The target was a CYTH domain-containing protein from unclassified Acidobacteriota, possibly a single domain of it.

Target sequence: MTTSLRAVISAEICAKLKALGYARSNRIRLYGEEYEVVSDPFGKDDGVAVEVTTAKERTPRTLKLPKMILRMVSQSRKAA

Starting antibody Fv, numbered sequentially along each chain: VH: QVQLVQSGGGLVQPGGSLRVSCAASGFISNHHPMDWVRQAPGKGFEWVGRSMLVPNSYTTEYAASVRGRFTISRHTSEDLLYLELNTVKTEDTAVYFCARQAAESPENDGDGDQFDIWGQGTMVTVSS VL: DIQMTQSPSSVSASVGDRVIITCRASQGIGKDLAWYQQKPGRAPRLLIYDASSLQSGVPSRFSGRGSGTEFTLTINSLQPEDFATYYCQQSDGIRFTFGGGTKVEIK

Predicted complex (target, then binder):
């Protein structure tokens, strides 16, 4: 049975990712491309992802976020 | 061909300021986190800081030893990375390298964070 | 910050020898570990990333292994051009840290 490729992430991590700009309806620039975010952040494999579209491709696809983004939002300590 | 070419550096007195520069060629630098790493004479490496693109801007991170004294910035259209050293101390004497993280397309397995391209290094000497 | 302890600090070896360099992390870092080679007056060269993946253009006599807290770089048949200092580097945290280095001297 194929389950969702998406894992649930904590509300805190999800909120932090949204605060960085990975939120539904935002346009983001990543890897030199412009995307429109069409889902909330979710877990994928050992990382995090969002669903996106582009001007050329309106069918949503998964965009895996850089490891450093996950590291930034996973820190529990506030910046000094 | 992909390379990082550094410039700047030299001699500066304690408490002074200096800027070192890093020019990327052969790739689009805002696709990659870009870091500064230093090596004191005869010593190992110390990570200095990073500039990284997030949807709303460039974010920066610094080693504790330089936070509040050093500033990393980028020129938005020129593939240039800067390190401004302010209020320098003798322990800041080092060769400063810029380095590119091997960040890749989201379509690739395994995001990179290793330094696959390094600049040639720029010597900064802090001496009275 | 995650501390990286590298051993030995130096080793003398002959051409053809197998050299093993160890790196230990102060906490688990998964496989977020890279190895670099540096020759005097030069910038470092990436050898191994993700603990065991060989960088393009690096000879297959170099290999890496490990996960968690203990990692090794192996040079299987030391060549004259392998005289250099070797460094490990963790990328598990936001702030990267390096091992203290291992100087490999050709006798």

Binding was never measured; all structures and outcomes here came from computational prediction.

## Heavy-chain H31D

The first replacement, H31D, changed a CDR-H1 histidine that packed against target Tyr31 and Gly32 and hydrogen-bonded to the Gly32 backbone. Introducing it improved predicted binding. The aspartate gave up the packing but kept the hydrogen bond and formed a salt bridge with target Arg29, a charge pairing that probably explained the gain. H31D entered the parent sequence.

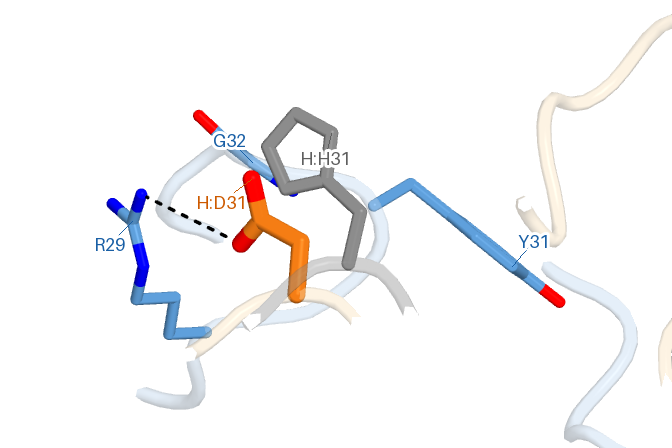
Heavy-chain H31D near target Arg29, Tyr31 and Gly32, with the old side chain gray, the new one orange and target residues blue. Dashes in these pictures mark polar contacts in a single prediction; the text goes by what most predictions agree on, which may be fewer bonds.

## Heavy-chain T59K

In CDR-H2, T59K replaced a threonine resting on target Met72. The model called this a probably neutral change. Lysine touched Leu20 as well as Met72, but these hydrophobic residues offered its charge no partner. Threonine stayed.

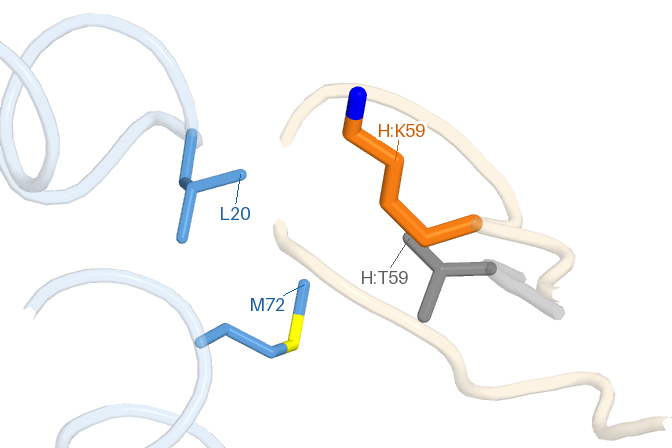
Heavy-chain T59K beside target Leu20 and Met72.

## Heavy-chain S105E

Ser105 in CDR-H3 only grazed target Tyr31. For predicted binding, S105E was beneficial. Glutamate packed against Tyr31 and formed a salt bridge with target Arg61, so its extra length and negative charge both seemed useful. It was carried forward.

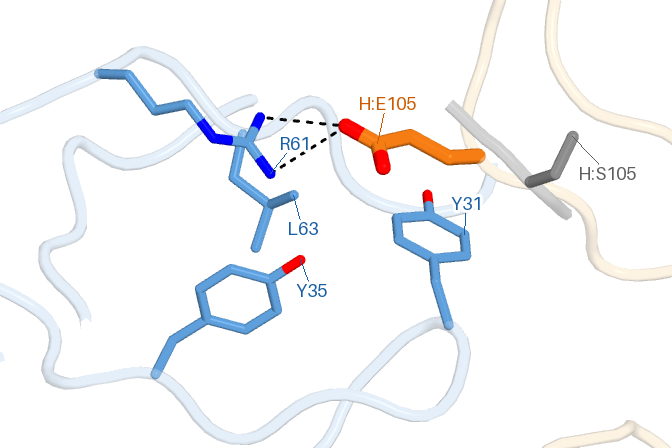
Heavy-chain S105E with target Tyr31, Tyr35, Arg61 and Leu63.

## Heavy-chain S57K and light-chain I94V

This variant paired S57K, at a CDR-H2 serine with no steady contact, with I94V, at a CDR-L3 isoleucine lying against target Arg71, Met72 and Gln75. It was predicted to perform on par with the parent sequence. Lysine merely brushed target Leu20 and valine kept the same partners, leaving the interface much as before. Neither was adopted here.

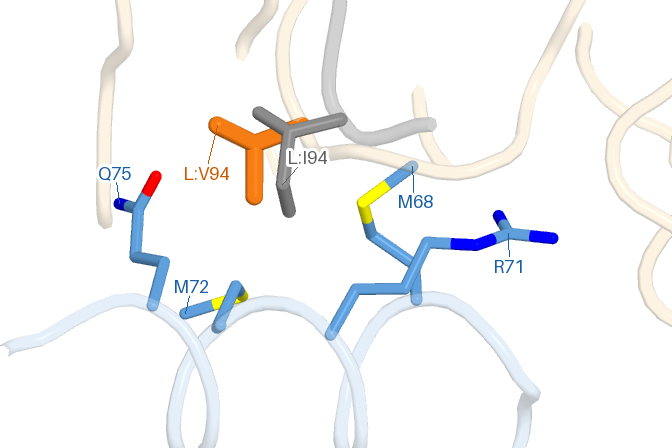
Light-chain I94V with target Met68, Arg71, Met72 and Gln75.

## Heavy-chain D111S

Asp111 in CDR-H3 packed against target Pro66 and Lys67 and hydrogen-bonded to the Lys67 backbone. Introducing D111S brought a decline in predicted binding. Serine hardly reached Lys67, and heavy-chain Glu105 lost its hold on target Tyr31 and Arg61. The carboxylate had probably anchored the loop at the start of this basic helix, and it was retained.

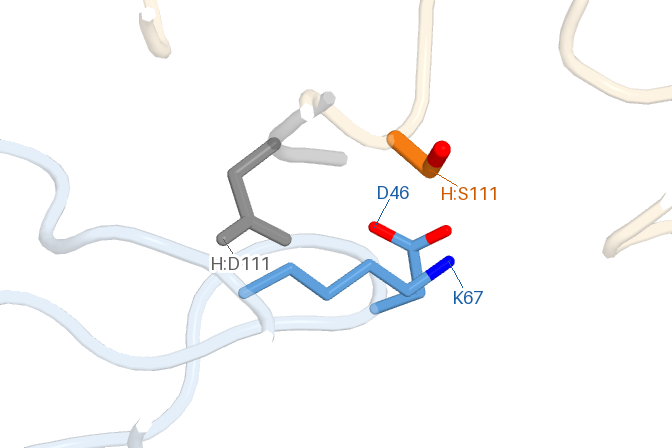
Heavy-chain D111S near target Asp46 and Lys67, with the old binder laid onto the new pose.

## Heavy-chain R50S and G110N

R50S shortened a CDR-H2 arginine lying against target Met68, while G110N changed a CDR-H3 glycine with no stable contact. The model marked the variant as probably a worse binder. Ser50 still touched Met68 and Asn110 found no partner, but the antibody shifted, breaking the salt bridges from heavy-chain Glu105 to target Arg61 and from light-chain Asp32 to target Arg71. Either replacement could have been responsible, and both were dropped.

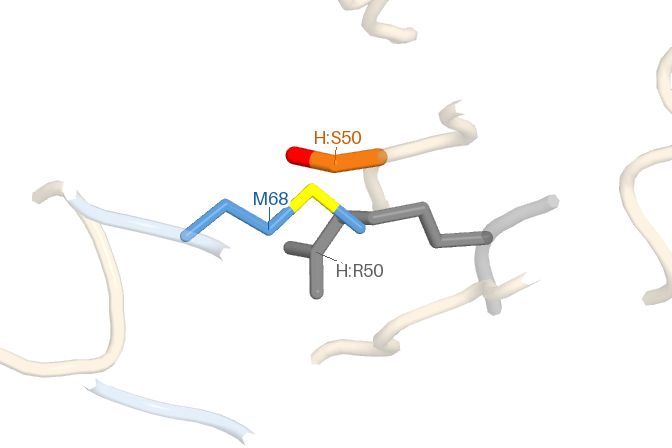
Heavy-chain R50S beside target Met68.

## Heavy-chain P55Y

Pro55 in CDR-H2 sat against target Gly21, Tyr22 and Ile28. For modelled binding, P55Y was harmful. The tyrosine residue added packing with Leu20 and Asn26 and hydrogen bonds to Tyr22 and the Arg27 backbone. However, the pose moved: heavy-chain Asn56 lost its hydrogen bonds to target Ala19 and Leu20, and heavy-chain Asp31 lost target Arg29. The larger ring apparently fitted only at the expense of these contacts, so proline remained.

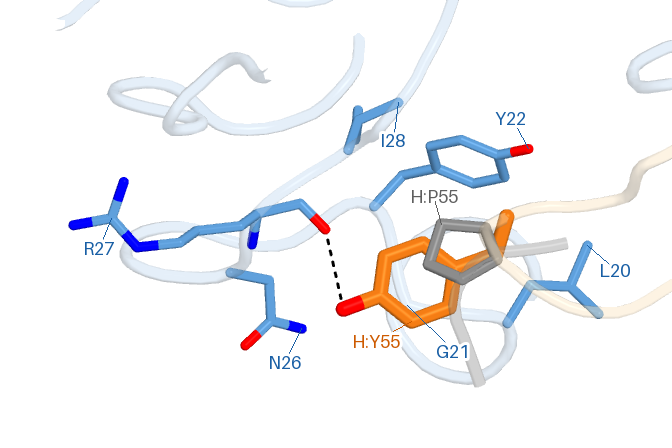
Heavy-chain P55Y with target Leu20, Gly21, Tyr22, Asn26, Arg27 and Ile28.

## Light-chain S91P

S91P replaced a CDR-L3 serine whose backbone hydrogen-bonded to target Arg71. The variant was predicted to perform far worse than the parent sequence and was discarded. That bond survived, while heavy-chain Glu105 let go of target Tyr31 and Arg61. Proline may have strained CDR-L3, but the contacts did not explain so large a drop.

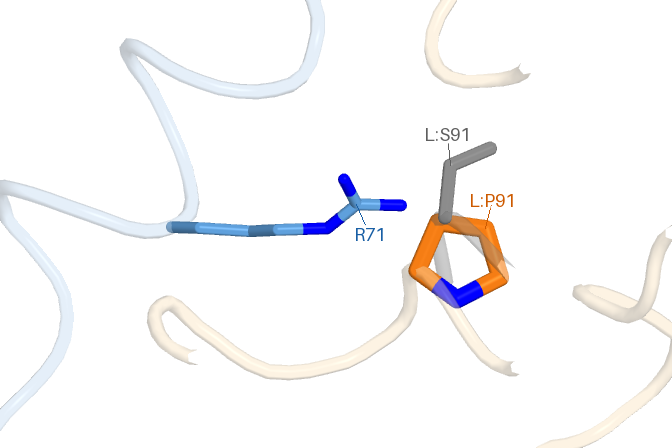
Light-chain S91P beside target Arg71.

## Light-chain F96Y

Phe96 in CDR-L3 packed against target Met68. Introducing F96Y weakened predicted binding. Tyrosine still met Met68, but heavy-chain Glu105 again lost both partners, with neighbouring Glu104 taking over target Tyr31. The added hydroxyl may have been awkward in this hydrophobic spot, and phenylalanine was kept.

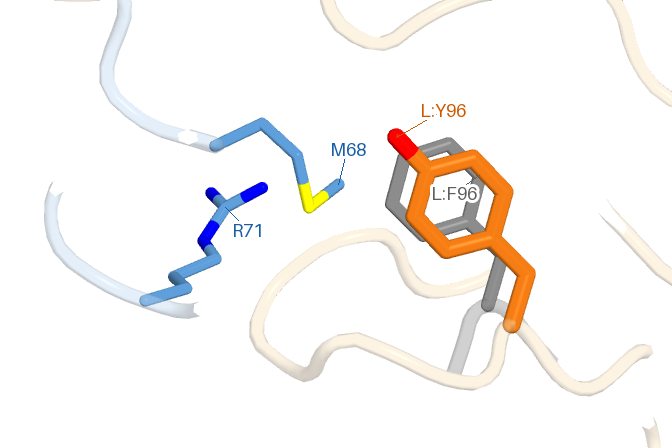
Light-chain F96Y with target Met68 and Arg71.

## Heavy-chain G110A

G110A added a methyl group at the CDR-H3 glycine that had no lasting contact with the target. The prediction was a probably poorer binder. Alanine made no steady contact either, and heavy-chain Glu105 came away from target Tyr31 and Arg61. Together with the earlier variant containing G110N, this suggested that the loop needed the backbone freedom of glycine, which stayed.

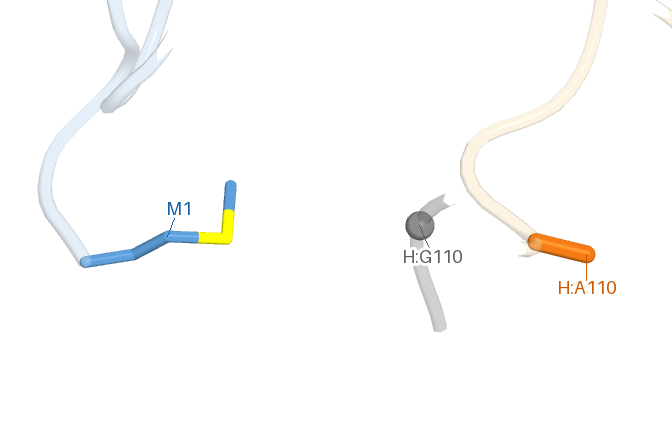
Heavy-chain G110A with target Met1.

## Heavy-chain A103L and light-chain I94V

A103L enlarged a CDR-H3 alanine that scarcely touched target Tyr31, and I94V again trimmed the CDR-L3 isoleucine on target Arg71, Met72 and Gln75. For computed binding, the pair was beneficial. Leucine packed against Tyr31 and Pro66, while valine kept Arg71 and Gln75 but lost Met72. The new hydrophobic packing offered a plausible reason, although neither replacement was tested alone. Both joined the parent sequence.

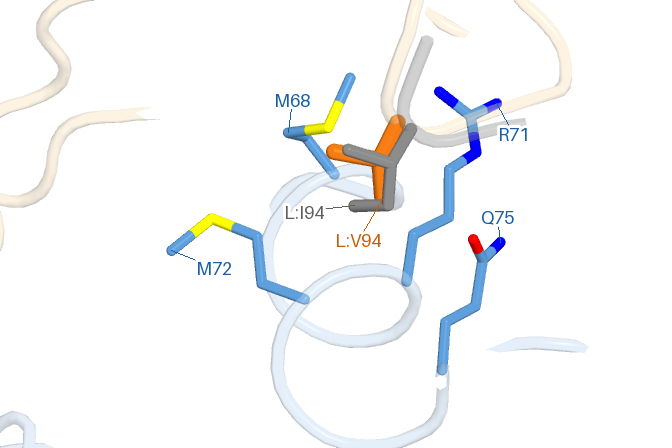
Light-chain I94V with target Met68, Arg71, Met72 and Gln75.

## Heavy-chain L103F and light-chain F96I

L103F changed the CDR-H3 leucine on target Tyr31 and Pro66, and F96I changed the CDR-L3 phenylalanine on target Met68. In the model, this variant performed worse than the parent sequence. Phe103 kept both partners and added target Leu30, whereas Ile96 had no steady contact. Losing the ring against Met68 may have mattered, but so may the extra bulk in CDR-H3. Neither was kept.

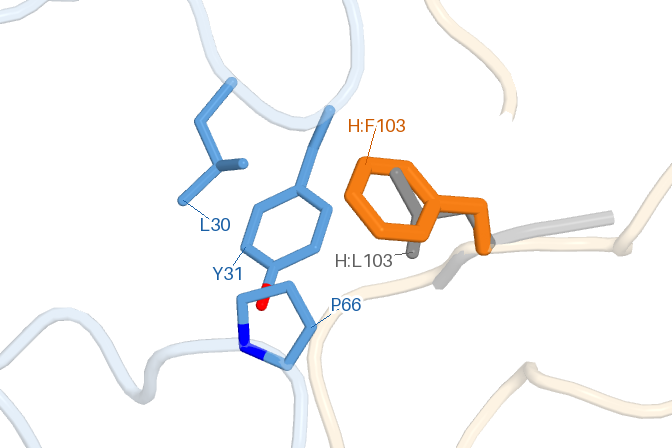
Heavy-chain L103F with target Leu30, Tyr31 and Pro66.

## Heavy-chain P106E

Pro106 in CDR-H3 lay against target Lys64 and Leu65. Introducing P106E produced a large decline in predicted binding. Glutamate packed instead on target Tyr31 and Leu63 and paired with Arg61, while heavy-chain Glu105 lost Tyr31 and heavy-chain Leu103 lost target Pro66. Proline had probably held the loop in shape, and a second acid may have competed for the site Glu105 already used. Proline was retained.

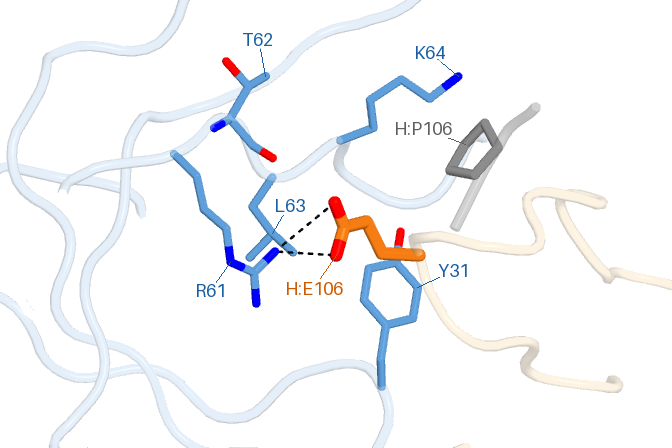
Heavy-chain P106E with target Tyr31, Arg61, Thr62, Leu63 and Lys64, with the old binder laid onto the new pose.

## Heavy-chain N108Q

N108Q lengthened a CDR-H3 asparagine that made no consistent target contact. The computed verdict was a probably neutral change. Glutamine also stayed clear of the target, as seemed reasonable for a conservative swap outside the interface. The parent sequence was unchanged.

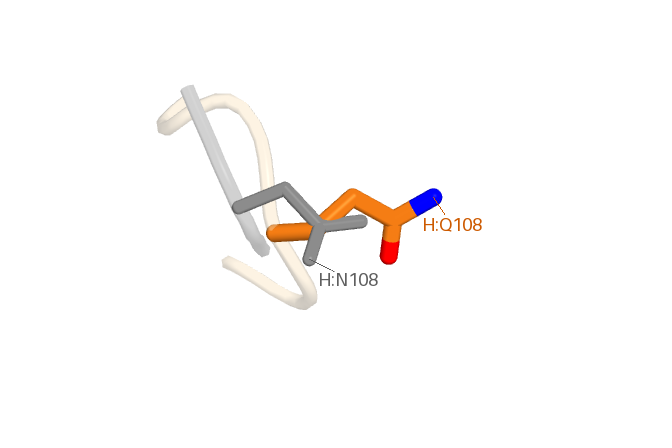
Heavy-chain N108Q, with no target residue close enough to be drawn.

## Heavy-chain D113R

Asp113 in CDR-H3 formed a salt bridge with target Arg71. For predicted binding, D113R was harmful. The new arginine found no stable partner, and heavy-chain Glu105 lost target Tyr31 and Arg61. Reversing the charge had probably turned attraction to Arg71 into repulsion, so aspartate stayed.

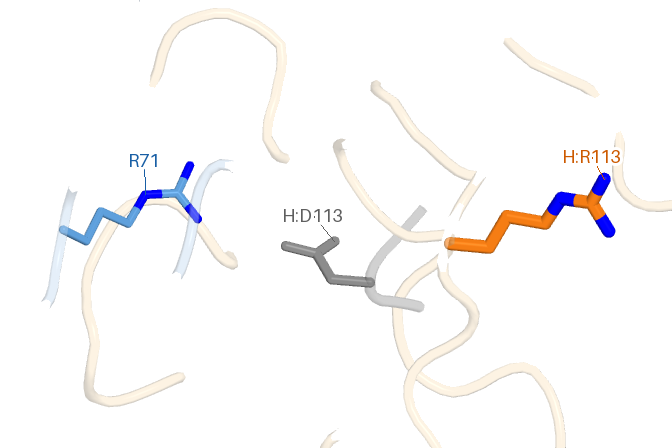
Heavy-chain D113R beside target Arg71.

## The resulting design and the target's preferences

The best design carried heavy-chain H31D, A103L and S105E and light-chain I94V. It was predicted to bind far better than the starting antibody, with moderate confidence in the modelled interface.

Its sequence: VH: QVQLVQSGGGLVQPGGSLRVSCAASGFISNDHPMDWVRQAPGKGFEWVGRSMLVPNSYTTEYAASVRGRFTISRHTSEDLLYLELNTVKTEDTAVYFCARQALEEPENDGDGDQFDIWGQGTMVTVSS VL: DIQMTQSPSSVSASVGDRVIITCRASQGIGKDLAWYQQKPGRAPRLLIYDASSLQSGVPSRFSGRGSGTEFTLTINSLQPEDFATYYCQQSDGVRFTFGGGTKVEIK

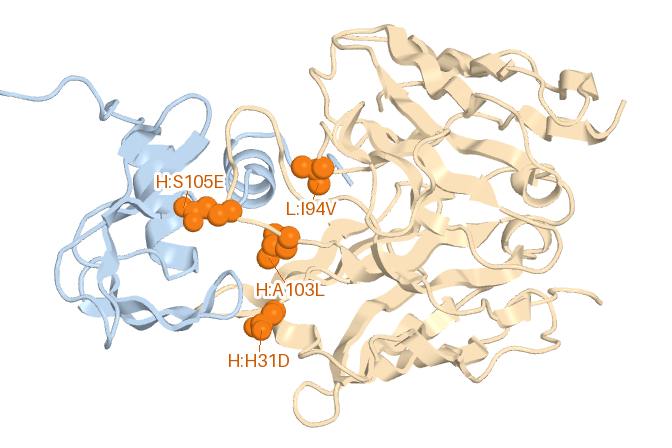
The final complex, with the target pale blue, the binder pale orange and side chains differing from the start as orange spheres.

The predictions favored acidic side chains facing the target's basic residues. Heavy-chain Asp31 paired with Arg29 and Glu105 with Arg61, both on target strands. On the target helix, heavy-chain Asp111 engaged Lys67 and Arg71, and Arg71 also bound heavy-chain Asp113, light-chain Asp32 and the backbone of light-chain Ser91 and Asp92.

Between these charges, the models favored close hydrophobic packing: heavy-chain Leu103 on target Tyr31 and Pro66, light-chain Phe96 and heavy-chain Met52 on target Met68, and compact heavy-chain Pro55 on target Gly21, Tyr22 and Ile28. Loop shape also appeared to matter, favoring heavy-chain Pro106 and Gly110. Many weaker variants lost the Glu105 contacts even when the replacement lay elsewhere.

The predictions argued against removing or reversing the CDR-H3 acids, adding another at heavy-chain 106, placing tyrosine at heavy-chain 55 or light-chain 96, and putting proline at light-chain 91. New contacts tended to help only when the existing salt bridges and loop packing survived.